# Reading a minibinder's interface with a Gemella JAB domain

The surface this binder covers on a JAB domain-containing protein from Gemella is mostly helical. Two stretches of helix present a mix of nonpolar and charged side chains, with loops and a little strand at their margins. The 72-residue minibinder meets this surface with its two helices and its first strand.

Target sequence: MTKIQVIQLKQEILKEIHINNNTTFSSPDVSGEFFIDYIGKFDREVFAVVGMNVKNKPTYCEICHIGVLDYSPVHFREIFKGAILANSSSIIVSHNHVSGNLKPSNEDIKITKALIEAGELLGINVLDHIIVNDTDYLSLKKDNNNWGGTLW

Starting binder sequence: SEALLRELRAINAEIVRLLDENEIATRIRGSEIELFSEDPGVEAAKREIRRLWRQWLRVLTAILREFDEANQ

Modelled complex:
Amino acid sequence: MTKIQVIQLKQEILKEIHINNNTTFSSPDVSGEFFIDYIGKFDREVFAVVGMNVKNKPTYCEICHIGVLDYSPVHFREIFKGAILANSSSIIVSHNHVSGNLKPSNEDIKITKALIEAGELLGINVLDHIIVNDTDYLSLKKDNNNWGGTLW
Amino acid sequence: SEALLRELRAINAEIVRLLDENEIATRIRGSEIELFSEDPGVEAAKREIRRLWRQWLRVLTAILREFDEANQ
């Protein structure tokens, strides 16, 4: 049995965190705590992805972008590439706010909507977008009605 | 387009088949696919996987360009 293992750093920052074999990313509390630990302490904005199979077991994780993410096809490719290669059914995306303020920007909301739509095209469900700082998280899906109720 | 999605899935299936049949581990690093094996006899498979990966990236980028243009 061959496992696809994705440990990716396009720039100099590499962080590897062992995912427990029995971890199921079934709630914002679980995914939030994971992403706080994974990317919450970075001193610059990073974007991370966890891919999951149909049983909500993680298949990979990746810091896929360093810096501000935009709508470009290249940035969206970086988000989805691991999930597509691993034939994942879904992803959760996350980024940190260096300021510590968890409130999503208008750009965060716009890009989340576009990611959800691109995922539908690619056959990969974007289940949530988690914003983190070094101690806490915000789930955009949990508070979907605060963003107009149009993301999910 | 449906044709591009079909092409992407076909290339993806072939990459996964080659990885599995040759017991090659992989790591994606930006636009590069790193390939690891203890068996020196798999170098031809590695070259083919890298070729397919470049094609895979071009197809995915084309799909996402169509998506981006449709949302302008």
């Amino acid at each position: 049995m061959t496992k696809i293992q994705v440990i990716q750093l396009k720039q100099e920052i590499l962080k590897e965190i062992h995912i427990n074999n029995n971890t199921t990313f079934s709630s914002p509390d679980v995914s939030g705590e994971f992403f706080i630990d994974y990317i919450g302490k970075f001193d610059r904005e990073v974007f991370a992805v966890v891919g999951m199979n149909v049983k909500n077991k993680p298949t990979y994780c990746e810091i896929c972008h360093i810096g501000v993410l935009d709508y470009s096809p290249v940035h969206f490719r970086e988000i989805f590439k691991g999930a597509i290669l691993a034939n994942s059914s879904s992803i959760i995306v996350s980024h940190n706010h260096v300021s510590g303020n968890l409130k999503p920007s208008n750009e965060d909301i716009k890009i989340t909507k576009a990611l959800i739509e691109a995922g539908e095209l690619l056959g990969i469900n974007v289940l949530d977008h988690i914003i983190v700082n070094d101690t806490d998280y915000l789930s955009l899906k949990k508070d979907n009605n605060n963003w107009g109720g149009t993301l999910w | 387009s449906e044709a591009l999605l079909r092409e992407l899935r076909a290339i993806n299936a072939e990459i996964v088949r080659l990885l599995d049949e040759n017991e090659i581990a992989t790591r994606i690093r930006g636009s590069e696919i790193e390939l690891f094996s203890e068996d020196p006899g798999v170098e031809a498979a590695k070259r083919e996987i890298r070729r397919l990966w470049r094609q895979w990236l071009r197809v995915l980028t084309a799909i996402l360009r169509e998506f981006d243009e449709a949302n302008q």

All structures here are computed, and each effect comes from comparing predicted interfaces, not from measurement. Every step makes one or two substitutions in the reference, the best binder so far, which at first is the starting design.

## R29Y/L60G

Binder R29, on the first strand, has no lasting contact with the target, while L60, on the second helix, rests against target R77 and I84. What happens when they become tyrosine and glycine?

Predicted affinity falls sharply, and the model cannot place the variant with confidence. Glycine removes a packing side chain and tends to loosen helices, so L60G is a plausible cause, though R29Y may contribute.

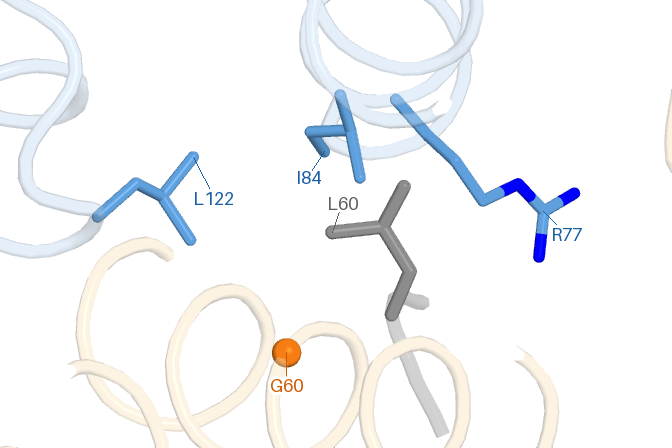
L60G is shown near target R77, I84 and L122, with the old side chain gray, the new residue orange and the target's residues blue. The close-ups each come from a single predicted structure, whose polar contacts are dashed; the discussion ignores those that don't recur across predictions.

## I15K/R29N

I15, on the binder's first helix, only grazes target L85, and binder R29 has no regular partner. How does the design fare with lysine and asparagine in their places?

By the model, it is far less likely to bind, and no reliable bound structure emerges. Lysine may bring a charge into nonpolar surroundings, but this pair cannot separate that effect from the loss of R29.

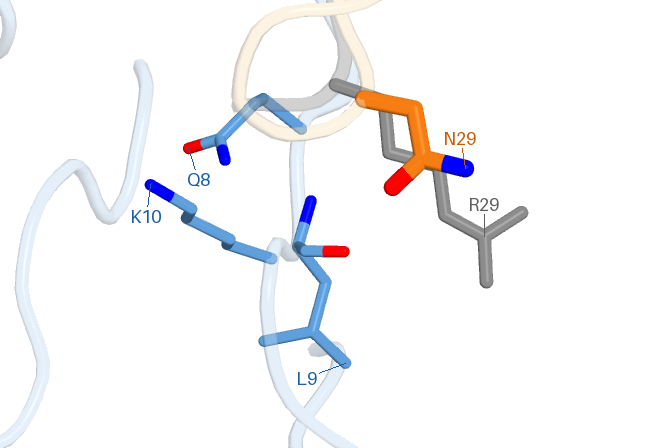
R29N, with the variant laid onto the reference pose, is shown near target Q8, L9 and K10.

## T26Y

T26, on the binder's first strand, lies against target I4. What does a much larger, aromatic side chain do here?

Predicted affinity rises, and the T26Y variant becomes the reference. Y26 contacts target L85 instead of I4, and binder L60 gains a contact with target K81. The ring probably helps by reaching a leucine that threonine could not, covering more of its nonpolar surface.

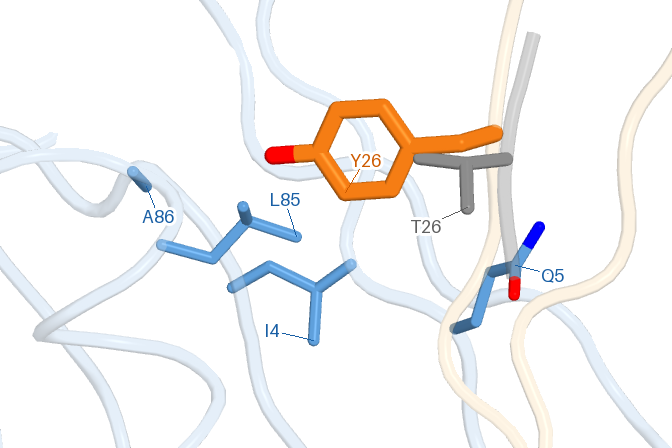
T26Y is shown with target I4, Q5, L85 and A86.

## I15Y

This step puts tyrosine at binder position 15 in the first helix, where isoleucine brushes target L85. How does the prediction respond?

The variant is much less likely to bind, by the model, and its placement is uncertain. So faint a contact hardly explains the loss. Perhaps the site is too tight for a ring, or I15 supports the binder's own fold.

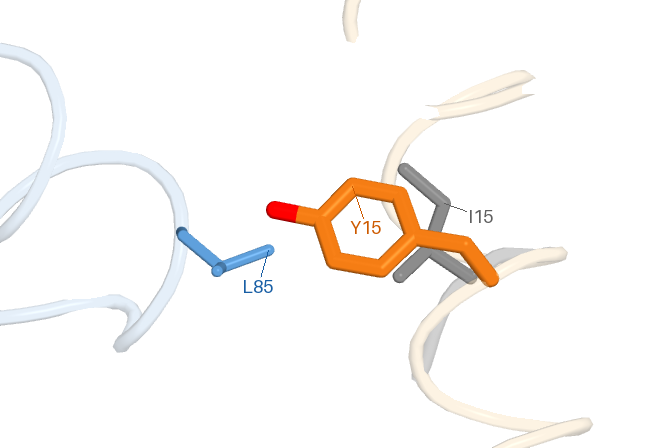
I15Y is overlaid on the reference pose beside target L85.

## F67R

Near the end of the binder's second helix, F67 sits against target E117, A118 and L121. What follows when arginine replaces it?

A steep fall in predicted affinity follows, with no dependable pose to inspect. Arginine could in principle pair with target E117, but A118 and L121 offer a nonpolar surface that probably suits a phenyl ring much better.

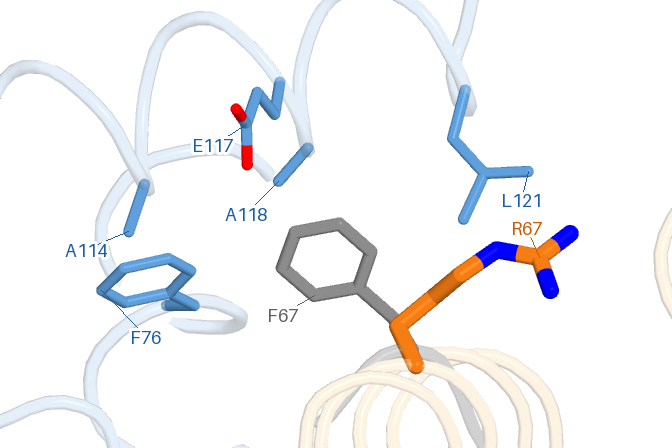
F67R is overlaid on the reference pose among target F76, A114, E117, A118 and L121.

## D68M

Binder D68, also late in the second helix, makes only glancing contact with target Y71 and P73. What is the effect of methionine here?

Predicted affinity rises greatly, and D68M joins T26Y in the reference. M68 nestles against target Y71, S72, P73 and F76. A flexible, nonpolar chain likely fits among these rings better than a short carboxylate, which is costly to take out of water.

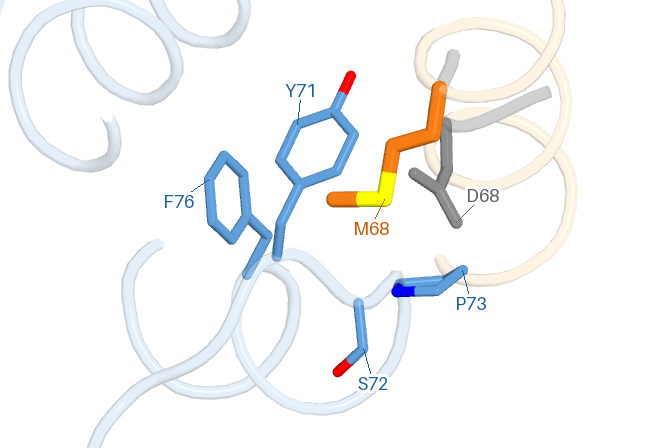
D68M is shown with target Y71, S72, P73 and F76.

## N12L

N12, on the binder's first helix, hydrogen-bonds to the backbone of target I84 and leans on I84 and L85. How does leucine, similar in size but nonpolar, compare?

Predicted affinity is about the same, so the reference keeps N12. Leucine retains both packing contacts without the hydrogen bond. Elsewhere, binder W53 and L57 pick up target K81, and binder I63 picks up target L121, while binder L8 and W56 lose target I84 and L85, respectively. These gains and losses may cancel.

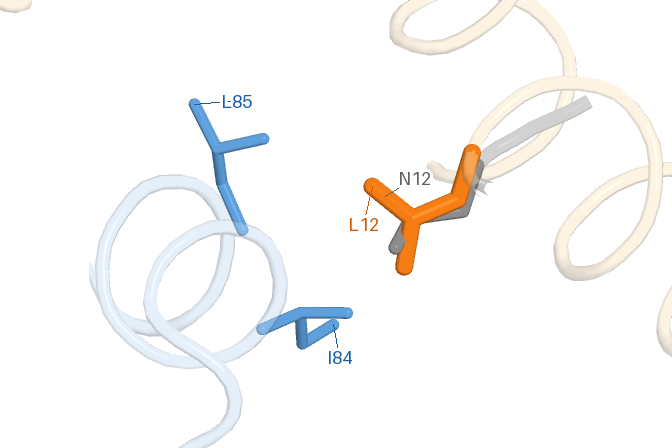
N12L is shown beside target I84 and L85.

## L8P

L8, also on the binder's first helix, presses against target I84. What comes of substituting proline?

The model makes binding far less likely. P8 has no consistent target contact, although binder L5, I15 and I28 gain contacts with target L122, L85 and E62, respectively. Proline lacks the backbone hydrogen that a helix uses for bonding, so it may distort the helix as well as remove leucine's packing.

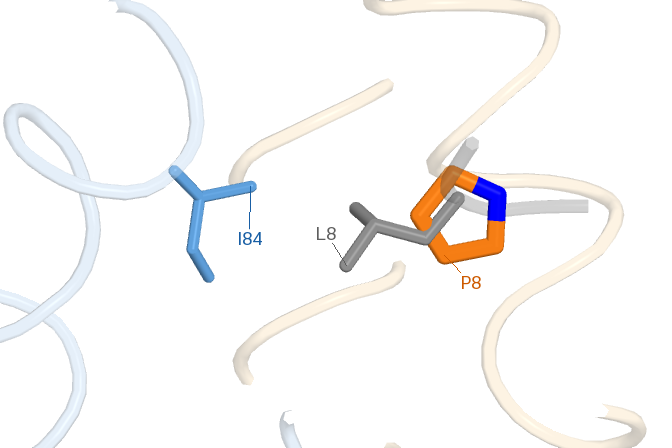
L8P is shown beside target I84.

## I63M/F67H

On the binder's second helix, I63 skims target L121 and L122, while binder F67 covers target E117, A118 and L121. Where do methionine and histidine take the design?

Predicted affinity falls, and neither substitution is kept. M63 rests on target L121 and H67 keeps all of phenylalanine's partners, so the contacts alone do not explain it. The smaller, more polar histidine may cover this patch less well, but its effect is not isolated.

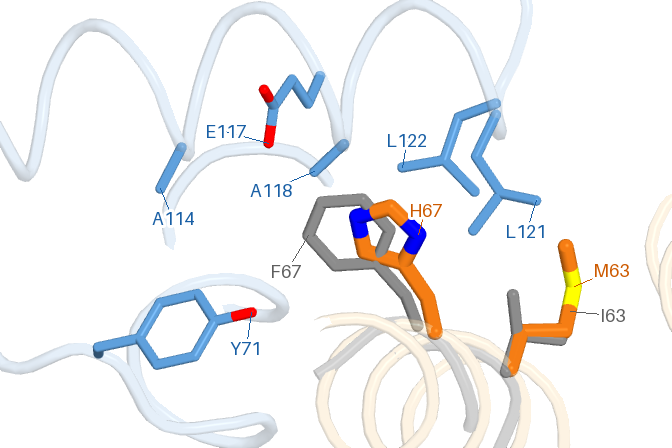
I63M and F67H are shown with target Y71, A114, E117, A118, L121 and L122.

## A3E

A3 lies near the start of the binder's first helix and makes no sustained contact with the target. Does a negative charge here matter?

Predicted affinity hardly moves, and the reference keeps alanine. E3 also stays clear of the target, which is probably why the charge is tolerated.

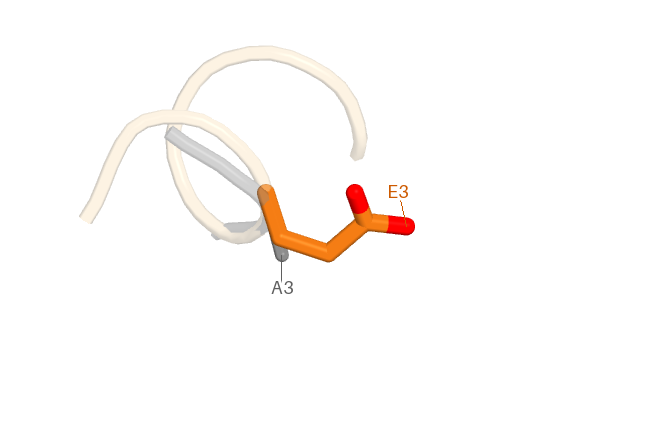
A3E is shown with no target residue close enough to draw.

## I15V

Binder I15, in light contact with target L85 from the first helix, now becomes valine. What does trimming one carbon do?

By the model, the variant is about as likely to bind as the reference, which stays in place. V15 grazes L85 just as isoleucine does. Together with the tyrosine result, and less directly the lysine one, this suggests that the position suits a compact, nonpolar side chain.

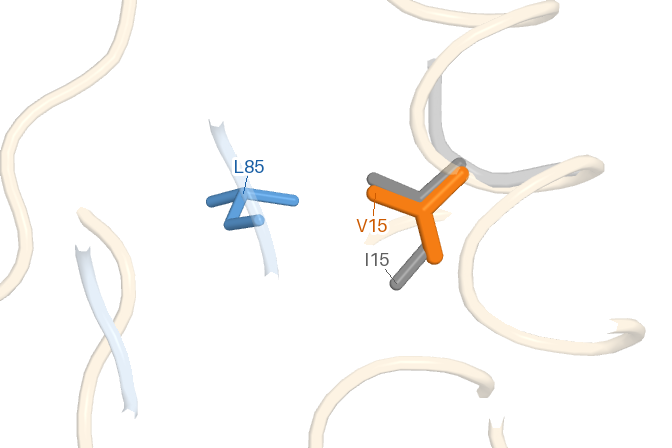
I15V is shown beside target L85.

## R27Y

In the current reference, R27 on the binder's first strand has no persistent target partner. How does tyrosine perform there?

Binding becomes less likely, by the model. Y27 meets target K10, but binder L8 loses its contact with target I84. Accommodating the ring at this edge may shift the binder away from more useful packing.

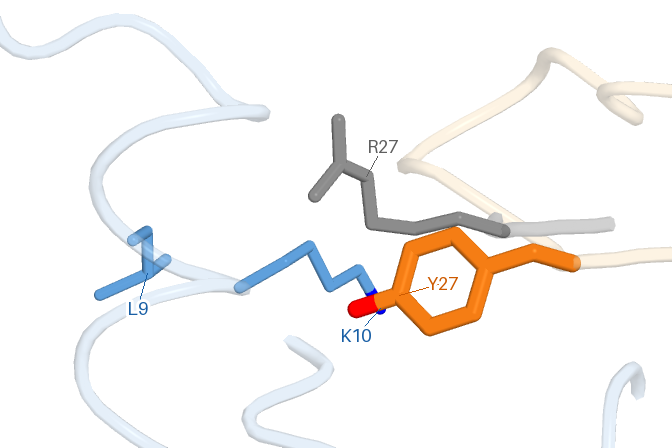
R27Y is shown with target L9 and K10.

## V16H/I33Y

V16 on the binder's first helix and I33 on its second strand both lie just within reach of target L85. What happens when they become histidine and tyrosine?

Predicted affinity drops steeply, and the model finds no convincing arrangement for the complex. Larger, more polar side chains may crowd target L85 or disturb the binder's core. Either substitution, or both, could be responsible.

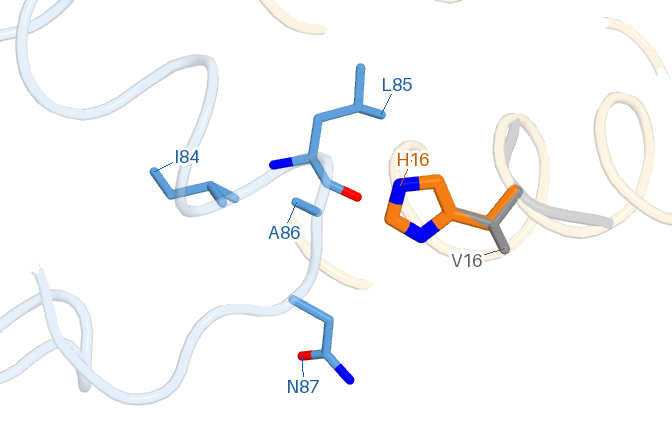
V16H is overlaid on the reference pose near target I84, L85, A86 and N87.

## L64R

L64, on the binder's second helix, is tucked against target P73, F76 and R77. What does arginine do in that spot?

It makes binding far less likely, by the model, and leaves the pose unresolved. The likely difficulty is a long, positive side chain in a largely nonpolar site, next to the like charge of target R77.

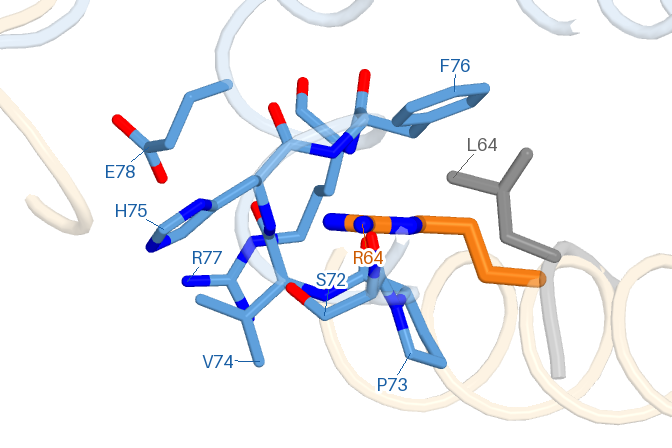
L64R is overlaid on the reference pose near target residues including P73, F76 and R77.

## R27V

This step replaces binder R27, still without a steady partner, with valine, a small residue common in strands. How does the design respond?

Predicted affinity holds roughly level, and R27 stays. V27 touches target V6 without evident benefit. Since tyrosine also gains a contact here without helping, packing at this edge seems to count for little, and valine may simply be easier to accommodate.

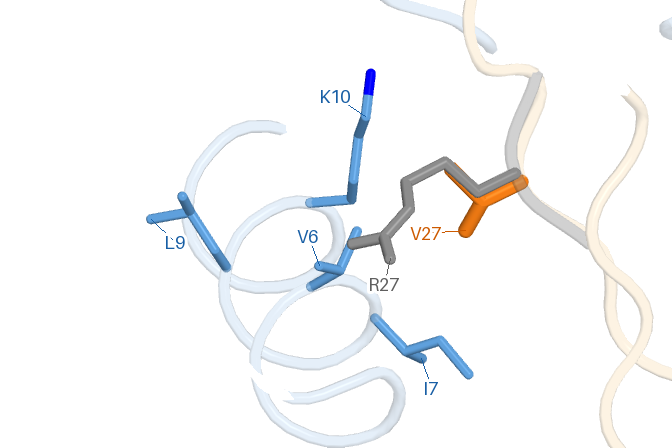
R27V is shown with target V6, I7, L9 and K10.

## I28L/L57I

Binder I28, on the first strand, contacts target K81 and L85, and binder L57, on the second helix, contacts target R77. Does exchanging each for its isomer make a difference?

Predicted affinity rises, and both substitutions enter the reference. L28 and I57 keep the same partners, so the contacts offer no explanation. Moving a side chain's branch point may refine the fit, but neither substitution can be credited alone.

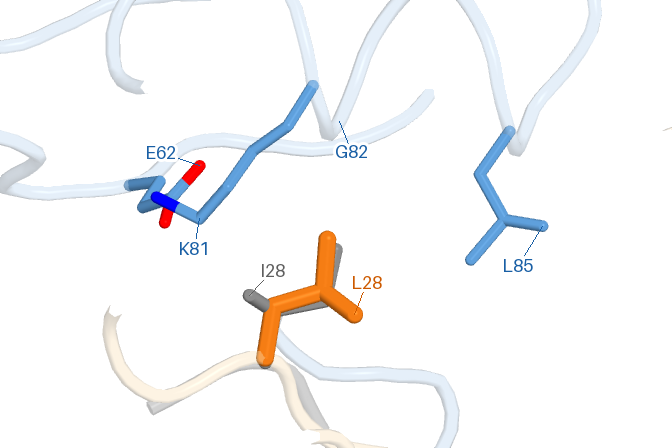
I28L is shown with target E62, K81, G82 and L85.

## A25L/I57L

A25, on the binder's first strand, just reaches target K10, while binder I57 lies against target R77. What results when both become leucine, returning position 57 to its starting residue?

Predicted affinity falls, so the reference is unchanged. L25 contacts target I4, and L57 still meets target R77. A preference for isoleucine at 57 would fit both this step and the previous one, but the extra bulk at 25 could also cause the loss.

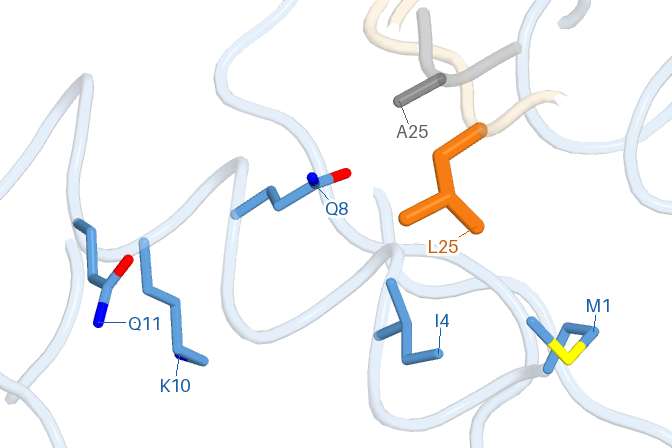
A25L is shown with target M1, I4, Q8, K10 and Q11.

## T26Y/I28L/L57I/D68M

The best design of the series carries these four substitutions. Its predicted affinity is far above that of the start, and its interface is modelled with confidence.

Final binder sequence: SEALLRELRAINAEIVRLLDENEIAYRLRGSEIELFSEDPGVEAAKREIRRLWRQWIRVLTAILREFMEANQ

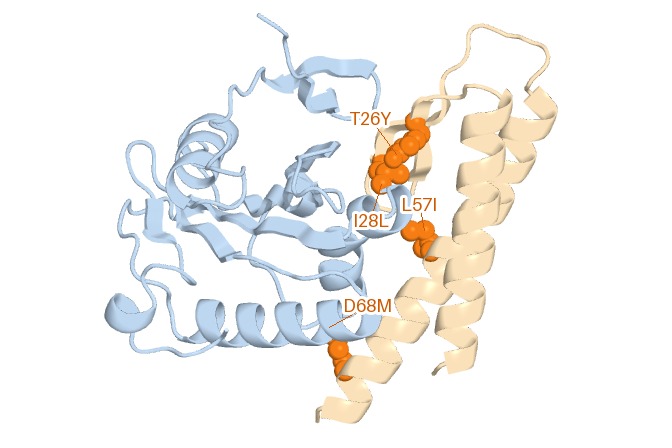
The whole final complex is shown with the target pale blue, the binder pale orange and the side chains that differ from the start as orange spheres.

## What this target wants from a binder

The predictions favor nonpolar coverage of three neighboring areas. Around target K81, I84 and L85, the binder uses L8, N12, Y26, L28, W53, W56 and L60. Tyrosine is favored over threonine at 26, and position 12 accepts asparagine or leucine. The tryptophans are never varied, so their importance is inferred from contacts alone.

Along target Y71 to R77, the model favors leucine at binder position 64 and methionine at 68. Binder I57 and L60 lie against target R77, to which binder T61 forms a hydrogen bond; I57 and L28 are supported only as a pair. Over target E117, A118 and L121, phenylalanine fares best of the residues tried at binder position 67.

The predictions argue against arginine at binder positions 64 and 67, proline at 8 and tyrosine at 15 or 27. With less certainty, because they come from paired substitutions, they also disfavor glycine at 60, lysine at 15 and bulky polar residues at 16 and 33. Overall, they favor intact helices and well-fitted nonpolar side chains on the target's nonpolar patches over extra contacts at the rim.